User: The target is the UPF0102 protein HMPREF3182_00320 from Negativicutes, with this sequence: MNTKLLGAYGEEIATTYLQQKKKYHILCRNYQTRTGEIDIIAQDKDILVFIEVKTRRSCTCGLPMEAVSLQKQRQITKTAICYLQAHEQWEMSCRFDVIEIFPLLPLNQQIHHIQHAFIPCF

The starting design is a nanobody: QLQLVESGGGLVQPGGSLRLSCEASGFTVSNKISGWYRQAPGKQRELVAFISAYDRPNYADSVKGRFTISRDNAKNTVYLQMNSLRPEDTAIYYCATIWIPSDPSVPDKMYWGKGTPVTVSS

In silico complex, binder last:
């Protein structure tokens, strides 16, 4: 199974969806610090959106919170704070989203965007 | 009428080369995600390579260094150059393009070609 390629494919689909369909401005991809990594950082008007992309081969029922562990939520939260500090964006509203990508579905229902998937987790 | 048509498949000896073409009609491949999948008898369809909306190629580990994906916007065609072919590359190869329209009321679509068979044997 080529999990790495499928993950890269899912991230590209998510980025294209955000830019072309949702009209978000992509600020950064694969933002890394010592605390962790955020797949996509984008801006929806005046809101900073921190996005985790999950690529799945088939539809497996699960809530966004169950698909992103508490440990991962803490890592994303800490990494988002690093981003805010580095860019001095303390007064920006923030949101944490999950995008699930199903690249093998034949019905054109490949993108499941879960806005406000979790709140900051410290 | 919107379609993808693959060509360039056939029978080739191990170590040989083939160039697959995927010509789109009814829409442009520029600024879209296009990929090549393959399906061997008795196996699941697998992603082999894709080219991002910004012409960045990505490859499965099993084909990296041997296969090259490219796009010619003037000919509205996506290519897969396959070198150093092995018997395990035997499959039906499918081109796919993901269209994420800017109009949010228009659903996202994935278009598939009919496939072109590739057989690698002595």
């Amino acid at each position: 199974m080529n999990t790495k390629l499928l993950g890269a494919y899912g991230e590209e689909i998510a980025t294209t969806y955000l830019q072309q369909k949702k009209k978000y401005h992509i600020l950064c991809r694969n933002y890394q610090t010592r605390t962790g990594e955020i797949d996509i950082i984008a801006q929806d008007k005046d809101i900073l959106v921190f996005i985790e992309v999950k690529t799945r081969r088939s539809c497996t029922c699960g809530l966004p919170m169950e698909a992103v562990s508490l440990q991962k939520q803490r890592q994303i939260t800490k990494t988002a704070i690093c981003y805010l500090q580095a860019h001095e964006q303390w007064e920006m509203s923030c949101r944490f989203d999950v995008i699930e990508i199903f690249p093998l579905l034949p019905l054109n229902q490949q993108i499941h965007h879960i806005q406000h998937a979790f709140i900051p987790c410290f | 009428q919107l379609q993808l048509v693959e060509s360039g498949g056939g029978l080739v000896q191990p170590g040989g080369s083939l160039r697959l073409s995927c010509e789109a009609s009814g829409f442009t491949v520029s600024n879209k995600i296009s990929g090549w999948y393959r399906q061997a008898p008795g196996k699941q369809r697998e992603l082999v390579a894709f080219i991002s909306a910004y012409d960045r190629p990505n490859y499965a580990d099993s084909v990296k260094g041997r296969f090259t994906i490219s796009r010619d916007n003037a000919k509205n065609t996506v290519y897969l150059q396959m070198n150093s072919l092995r018997p395990e590359d035997t499959a039906i190869y499918y081109c796919a393009t993901i269209w994420i329209p800017s109009d949010p009321s228009v659903p996202d679509k994935m278009y598939w070609g009919k496939g072109t068979p590739v057989t690698v044997s002595s």

How does it sit on the target?

Reply: All structures and binding effects here are computed predictions, not laboratory measurements. The binder lies along a target helix. Its I33, Y37, L47, F50, S52 and I98 together cover target L5, A8, Y9, E12 and I13. Farther along, its CDR3 loop meets target T16, Y17, K21 and K23, while binder N31 and Y54 hydrogen-bond to target Q20 and Q19, respectively.

User: Is the mutant with N58Y, I100S and D103E a stronger binder than the start?

Reply: Binder I100 rests against target T16, Y17 and K21, while N58 grazes target L5 and A8, and D103 grazes K21. The mutant is predicted to be weaker, so the start remains the working design. It cannot be placed reliably on the target. Losing a hydrophobic side chain at 100 may be responsible, but no mutation is isolated.

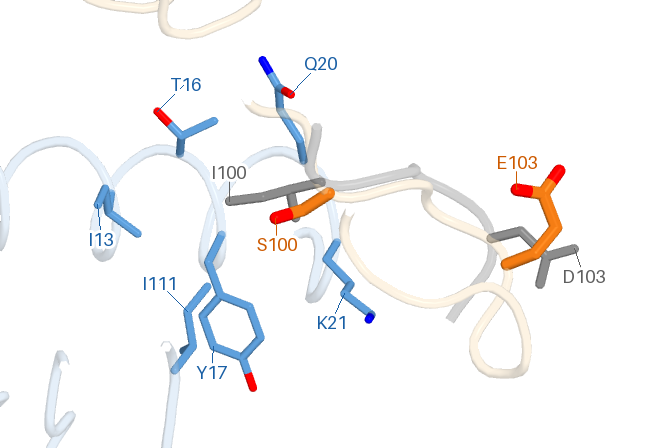
I100S and D103E near target T16, Y17 and K21, with old side chains gray, new ones orange and target residues blue. The close-ups each come from a single predicted structure, whose polar contacts are dashed; some don't hold up in repeat predictions, and the text doesn't count them.

User: Does I100L weaken binding?

Reply: This replaces the same isoleucine beside target T16, Y17 and K21. Predicted binding strengthens, and I100L joins the working design. Leucine keeps target T16 and Y17 and trades K21 for L107 and I111. Nearby, the backbone of binder P101 gains a hydrogen bond to target K21. Branching farther from the backbone probably suits this hydrophobic patch.

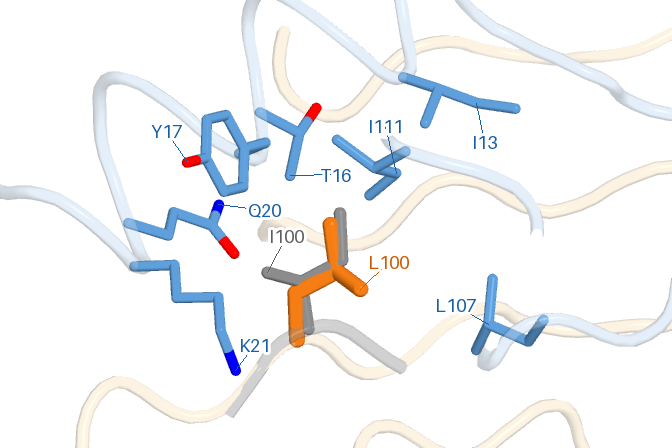
I100L among target T16, Y17, L107 and I111.

User: Is S102R likely to hurt the interaction?

Reply: Binder S102, in CDR3, now lies against target K21. Yes, the mutation is expected to hurt, so serine stays. Arginine leans on target K23 instead, and binder P101 loses its hydrogen bond to K21. A long, positive side chain beside two lysines may unsettle the loop.

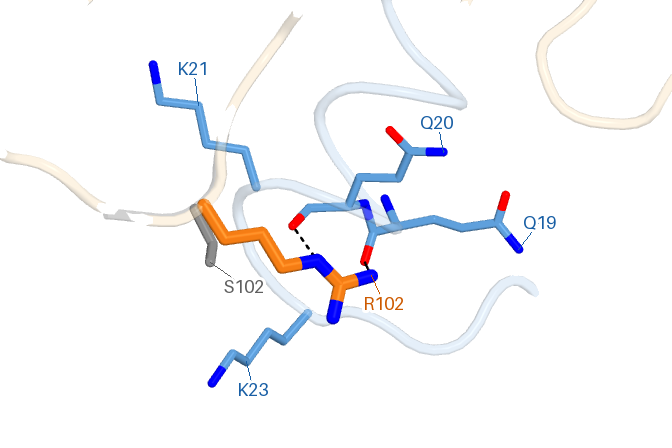
S102R beside target K21 and K23.

User: How does binding shift, if at all, with Y54S?

Reply: Binder Y54, in CDR2, touches target Q19 and hydrogen-bonds to it. Predicted binding shifts upward, and Y54S is kept. Serine makes no lasting contact, and binder K64 comes near the similarly charged target K4, so the contacts do not explain the gain.

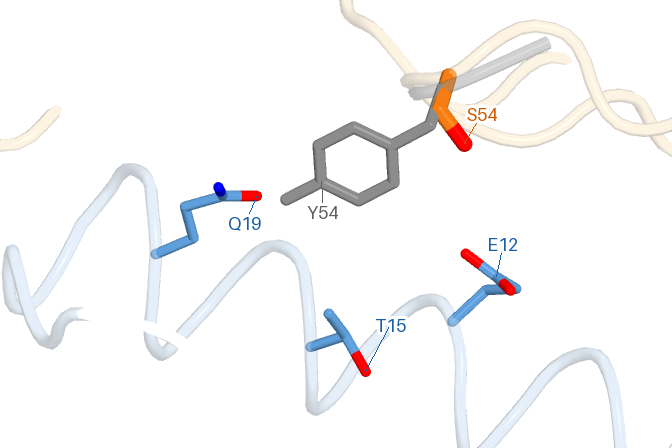
Y54S near target E12, T15 and Q19.

User: The mutant with N58Y, L100F and S102P binds about as well as the working design. True or false?

Reply: Binder N58 skims target L5 and A8, L100 contacts target T16, Y17, L107 and I111, and S102 meets K21. False: the mutant is predicted to bind better, and all three mutations carry forward. Y58 lies against target A8 and E12, hydrogen-bonding to the latter. F100 covers target T16, Y17 and I111, while P102 hardly contacts anything. The backbones of binder D103 and V106 gain hydrogen bonds to target K21. Proline may steady the loop, though the credit cannot be divided here.

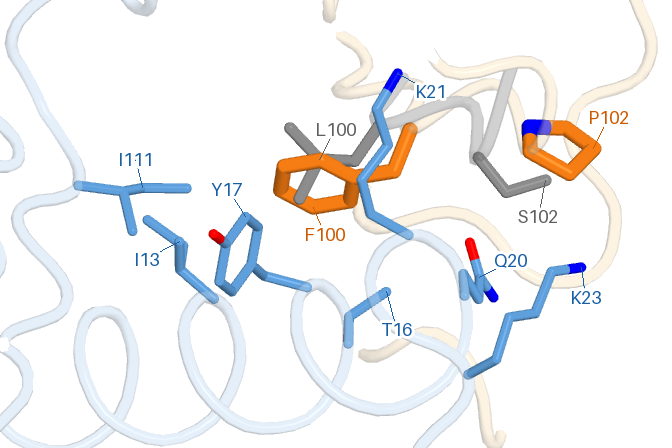
L100F and S102P near target T16, Y17, K21 and I111.

User: Describe how the mutant with F50I, D108Y and M110Y binds compared with the working design.

Reply: Binder F50, in CDR2, spans target L5, A8, Y9 and E12. In CDR3, D108 forms a salt bridge with target K21, and both it and M110 touch target L107. Modelled binding is far weaker, so the mutant is dropped. I50 reaches only target Y9, Y108 moves onto the target stretch from L107 to I111, and Y110 makes only glancing contacts. The new packing probably cannot repay the lost helix coverage and salt bridge.

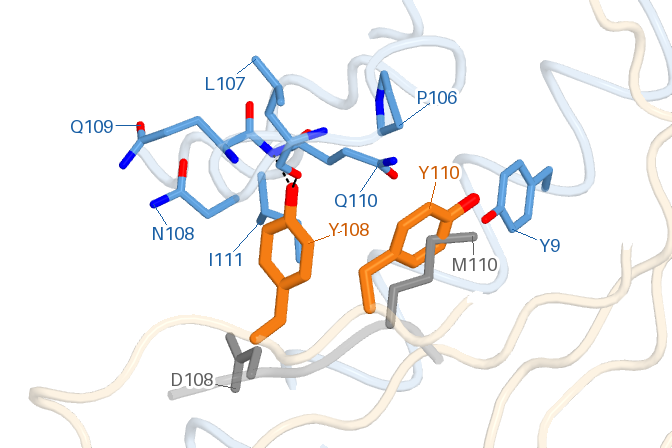
D108Y and M110Y near target Y9, L107 and Q110.

User: Is the mutant with N31W, D103Y and D108W a stronger binder?

Reply: The backbones of binder N31 and D103 hydrogen-bond to target Q20 and K21, respectively, and D108 pairs with that lysine. No, it is predicted to be far weaker and is set aside. The nanobody sits differently, with W108 against target L84, C94, F96 and P120, and neither W31 nor Y103 in steady contact. Three bulky rings, two replacing acids near target K21, may be incompatible with the earlier arrangement.

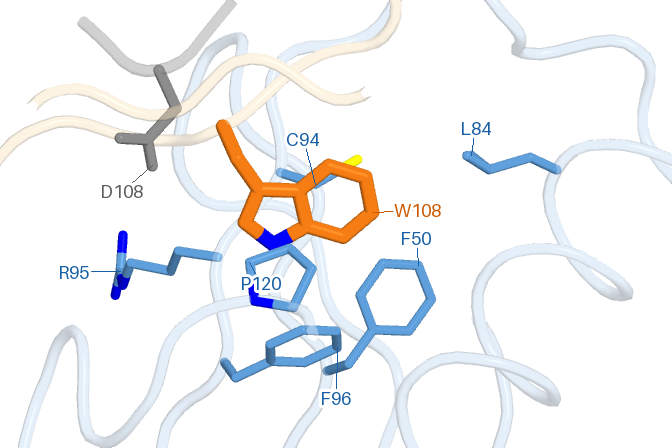
D108W near target L84, C94, F96 and P120, with the old binder laid onto the new pose.

User: Does F100I weaken binding?

Reply: Binder F100 sits on target T16, Y17 and I111. Yes, computed binding weakens, so phenylalanine stays. Isoleucine touches those residues plus K21, but binder I33 loses target T16, and D103 loses its hydrogen bond to K21. Again, branching next to the backbone seems to fit less well, perhaps by displacing neighbors.

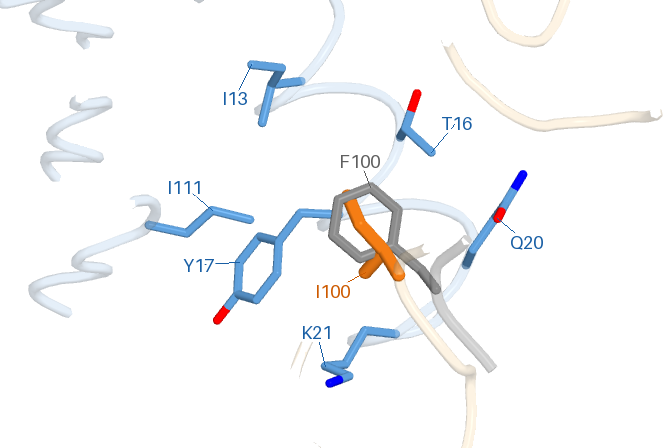
F100I among target T16, Y17, K21 and I111.

User: Is F100N likely to hurt the interaction?

Reply: This takes the same ring away from target T16, Y17 and I111. Yes, it is expected to hurt badly and is not kept. Asparagine only brushes the patch, and binder I33 loses target T16. A small polar amide is probably a poor cover for this largely nonpolar surface.

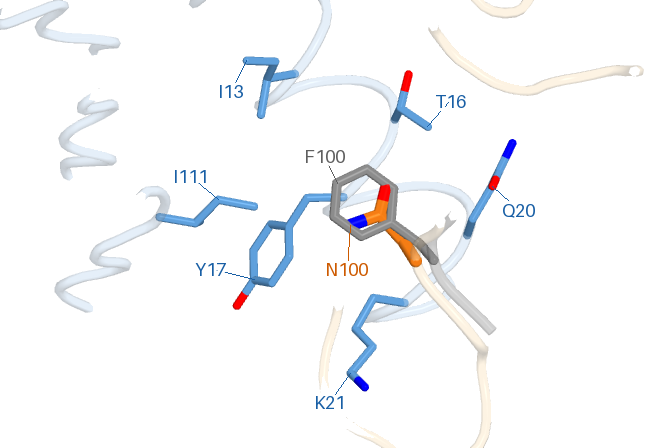
F100N near target T16, Y17 and I111.

User: How does binding shift, if at all, with N31I, Y59F and D108V?

Reply: Binder N31 bonds to target Q20 through its backbone, Y59 grazes target L5, and D108 contacts target K21 and L107. Predicted binding shifts downward, so none is adopted. I31 and F59 behave like their predecessors. V108 keeps both neighbors but cannot form the salt bridge, a plausible cause, although packing also changes around binder I33, I98 and F100.

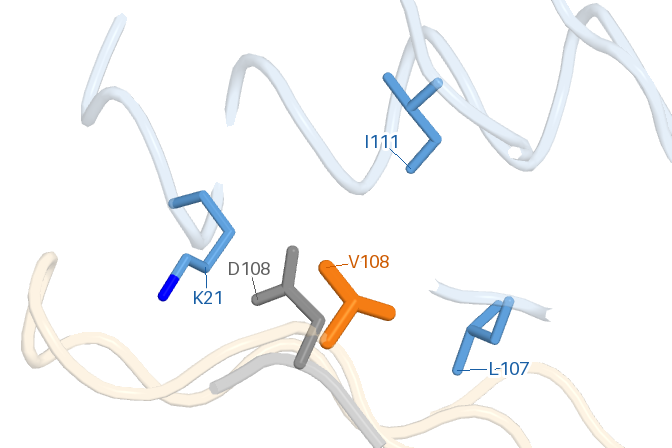
D108V beside target K21 and L107.

User: The S52R mutant and the working design bind about equally. True or false?

Reply: Binder S52, in CDR2, is tucked against target E12. False: the mutant is predicted to bind far worse, and serine stays. No dependable arrangement emerges, so the new contacts are unknown. Arginine could in principle pair with the glutamate, but there may be no room for it.

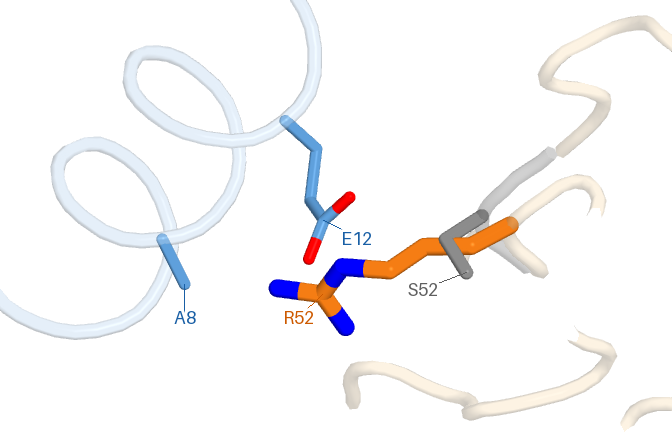
S52R near target A8 and E12, with the mutant laid onto the earlier design's pose.

User: Describe how the D108T mutant binds compared with the working design.

Reply: Binder D108 touches target L107 and makes the salt bridge to K21. The mutant is modelled as binding more weakly, so aspartate remains. Threonine keeps target L107 but loses K21, and binder I98 slips off L107. This single mutation supports the inference that the negative charge matters.

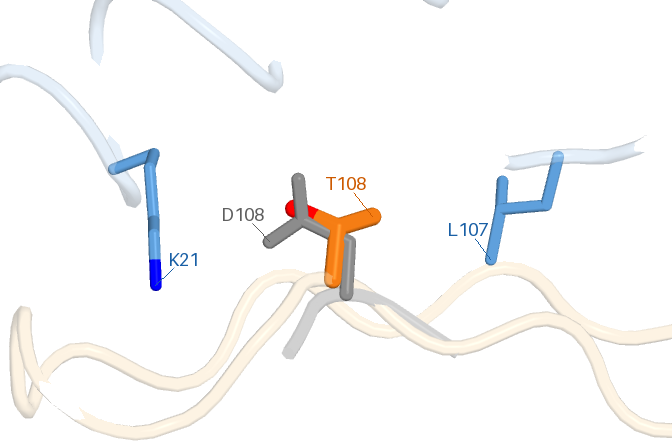
D108T beside target K21 and L107.

User: Is the mutant with I33V, F100W and V106A a stronger binder?

Reply: Binder I33, in CDR1, contacts target Y9, E12, I13 and T16. F100 covers target T16, Y17 and I111, and the V106 backbone bonds to target K21. No, predicted binding is far weaker, and the working design stands. V33 loses target I13 and T16. W100 keeps the patch and adds K21, but binder positions 101, 103 and 106 all lose their backbone bonds to that lysine. Valine may be too short or tryptophan too bulky, and alanine could also contribute.

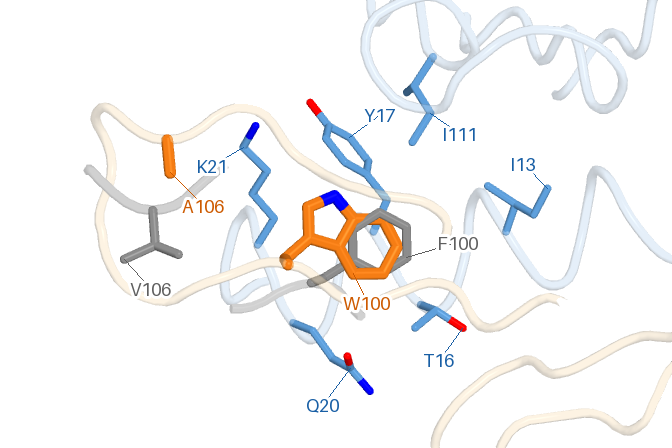
F100W and V106A near target Y17, K21 and I111.

User: Does N31H weaken binding?

Reply: Binder N31, in CDR1, hydrogen-bonds to target Q20 through its backbone. No, predicted binding looks unaffected, and asparagine stays. Histidine makes the same bond, as isoleucine does, probably because the side chain takes no part in it.

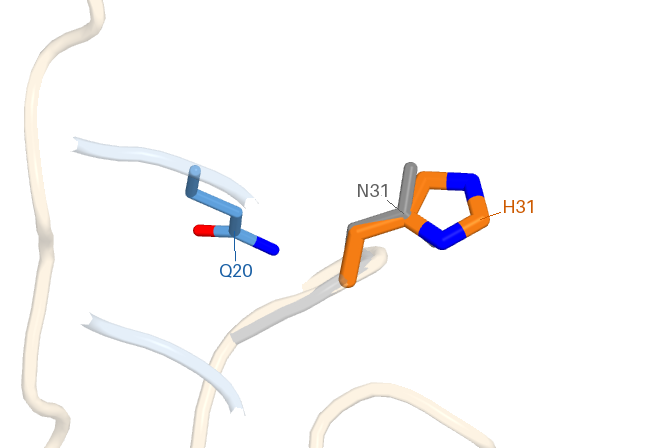
N31H beside target Q20.

User: Is F100L likely to hurt the interaction?

Reply: The binder's ring lies on target T16, Y17 and I111. No, the interaction is expected to stay about the same, and F100 is retained. Leucine covers those residues plus target L107, perhaps offsetting losses elsewhere, including the hydrogen bond from binder Y37 to target Y9. This suggests that L100F contributes little to the earlier gain with N58Y and S102P.

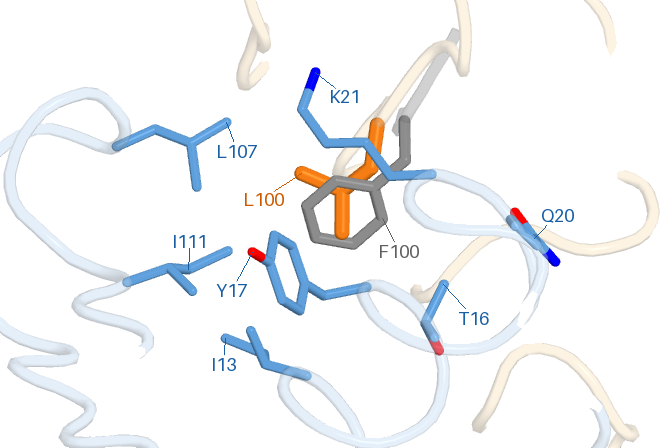
F100L among target T16, Y17, L107 and I111.

User: How does binding shift, if at all, with Y58G?

Reply: Binder Y58, in CDR2, rests on target A8 and E12 and hydrogen-bonds to E12. Computed binding shows no real shift, so tyrosine stays. Glycine only skims target L5, but binder R56 forms a salt bridge with target E12, while also nearing the positive target R29. That bridge may compensate for the missing ring.

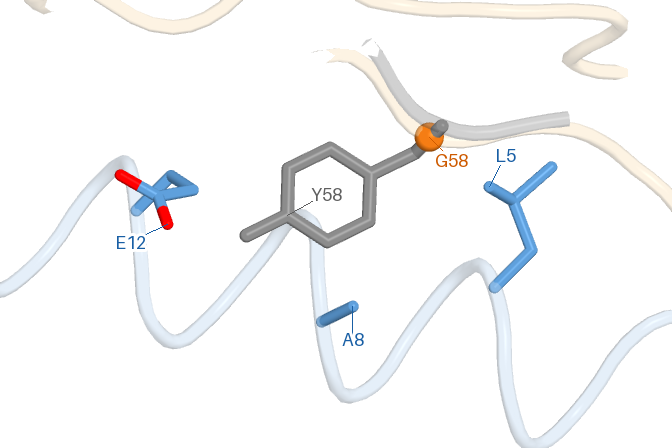
Y58G near target L5, A8 and E12.

User: The P101D mutant and the working design bind about equally. True or false?

Reply: Binder P101, in CDR3, holds target K21 by a backbone hydrogen bond. True: they are predicted to bind about equally, and proline stays. Aspartate keeps that bond without forming a salt bridge, suggesting that an acid gains little merely by being near a lysine.

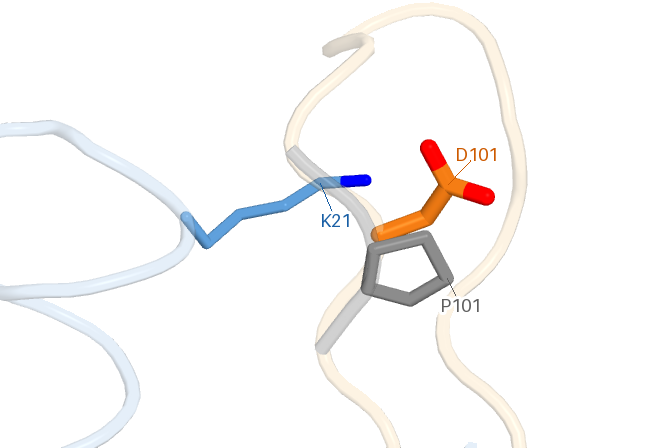
P101D beside target K21.

User: Which design comes out best overall?

Reply: The working design with Y54S, N58Y, I100F and S102P is predicted to bind far better than the start, with a confidently modelled interface. Its sequence is: QLQLVESGGGLVQPGGSLRLSCEASGFTVSNKISGWYRQAPGKQRELVAFISASDRPYYADSVKGRFTISRDNAKNTVYLQMNSLRPEDTAIYYCATIWFPPDPSVPDKMYWGKGTPVTVSS

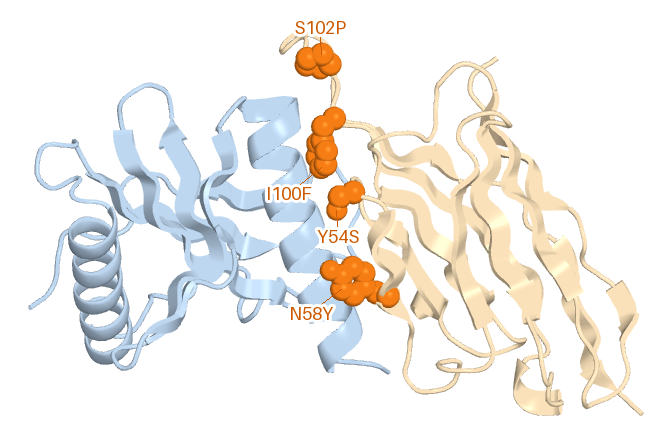
The final complex, with the target pale blue, the binder pale orange and side chains that differ from the start as orange spheres.

User: What does this target want from a binder?

Reply: The predictions favor hydrophobic cover along the target helix. Binder position 100 does best with leucine or phenylalanine against target T16, Y17 and I111, less well with isoleucine and much worse with asparagine. Binder I33 and F50 cover the helix from target L5 to T16 and seem worth keeping large, though they shrink only in combined mutants.

Around target K21, the predictions favor aspartate at binder 108 and a CDR3 backbone that offers hydrogen bonds from 101, 103 and 106. Proline at 102 suits that arrangement. Serine is favored over tyrosine at binder 54, while 31, 58 and 101 each tolerate the single mutation tried. The changes to avoid are arginine at binder 52 or 102, a small polar residue at 100, and loss of the acid at 108.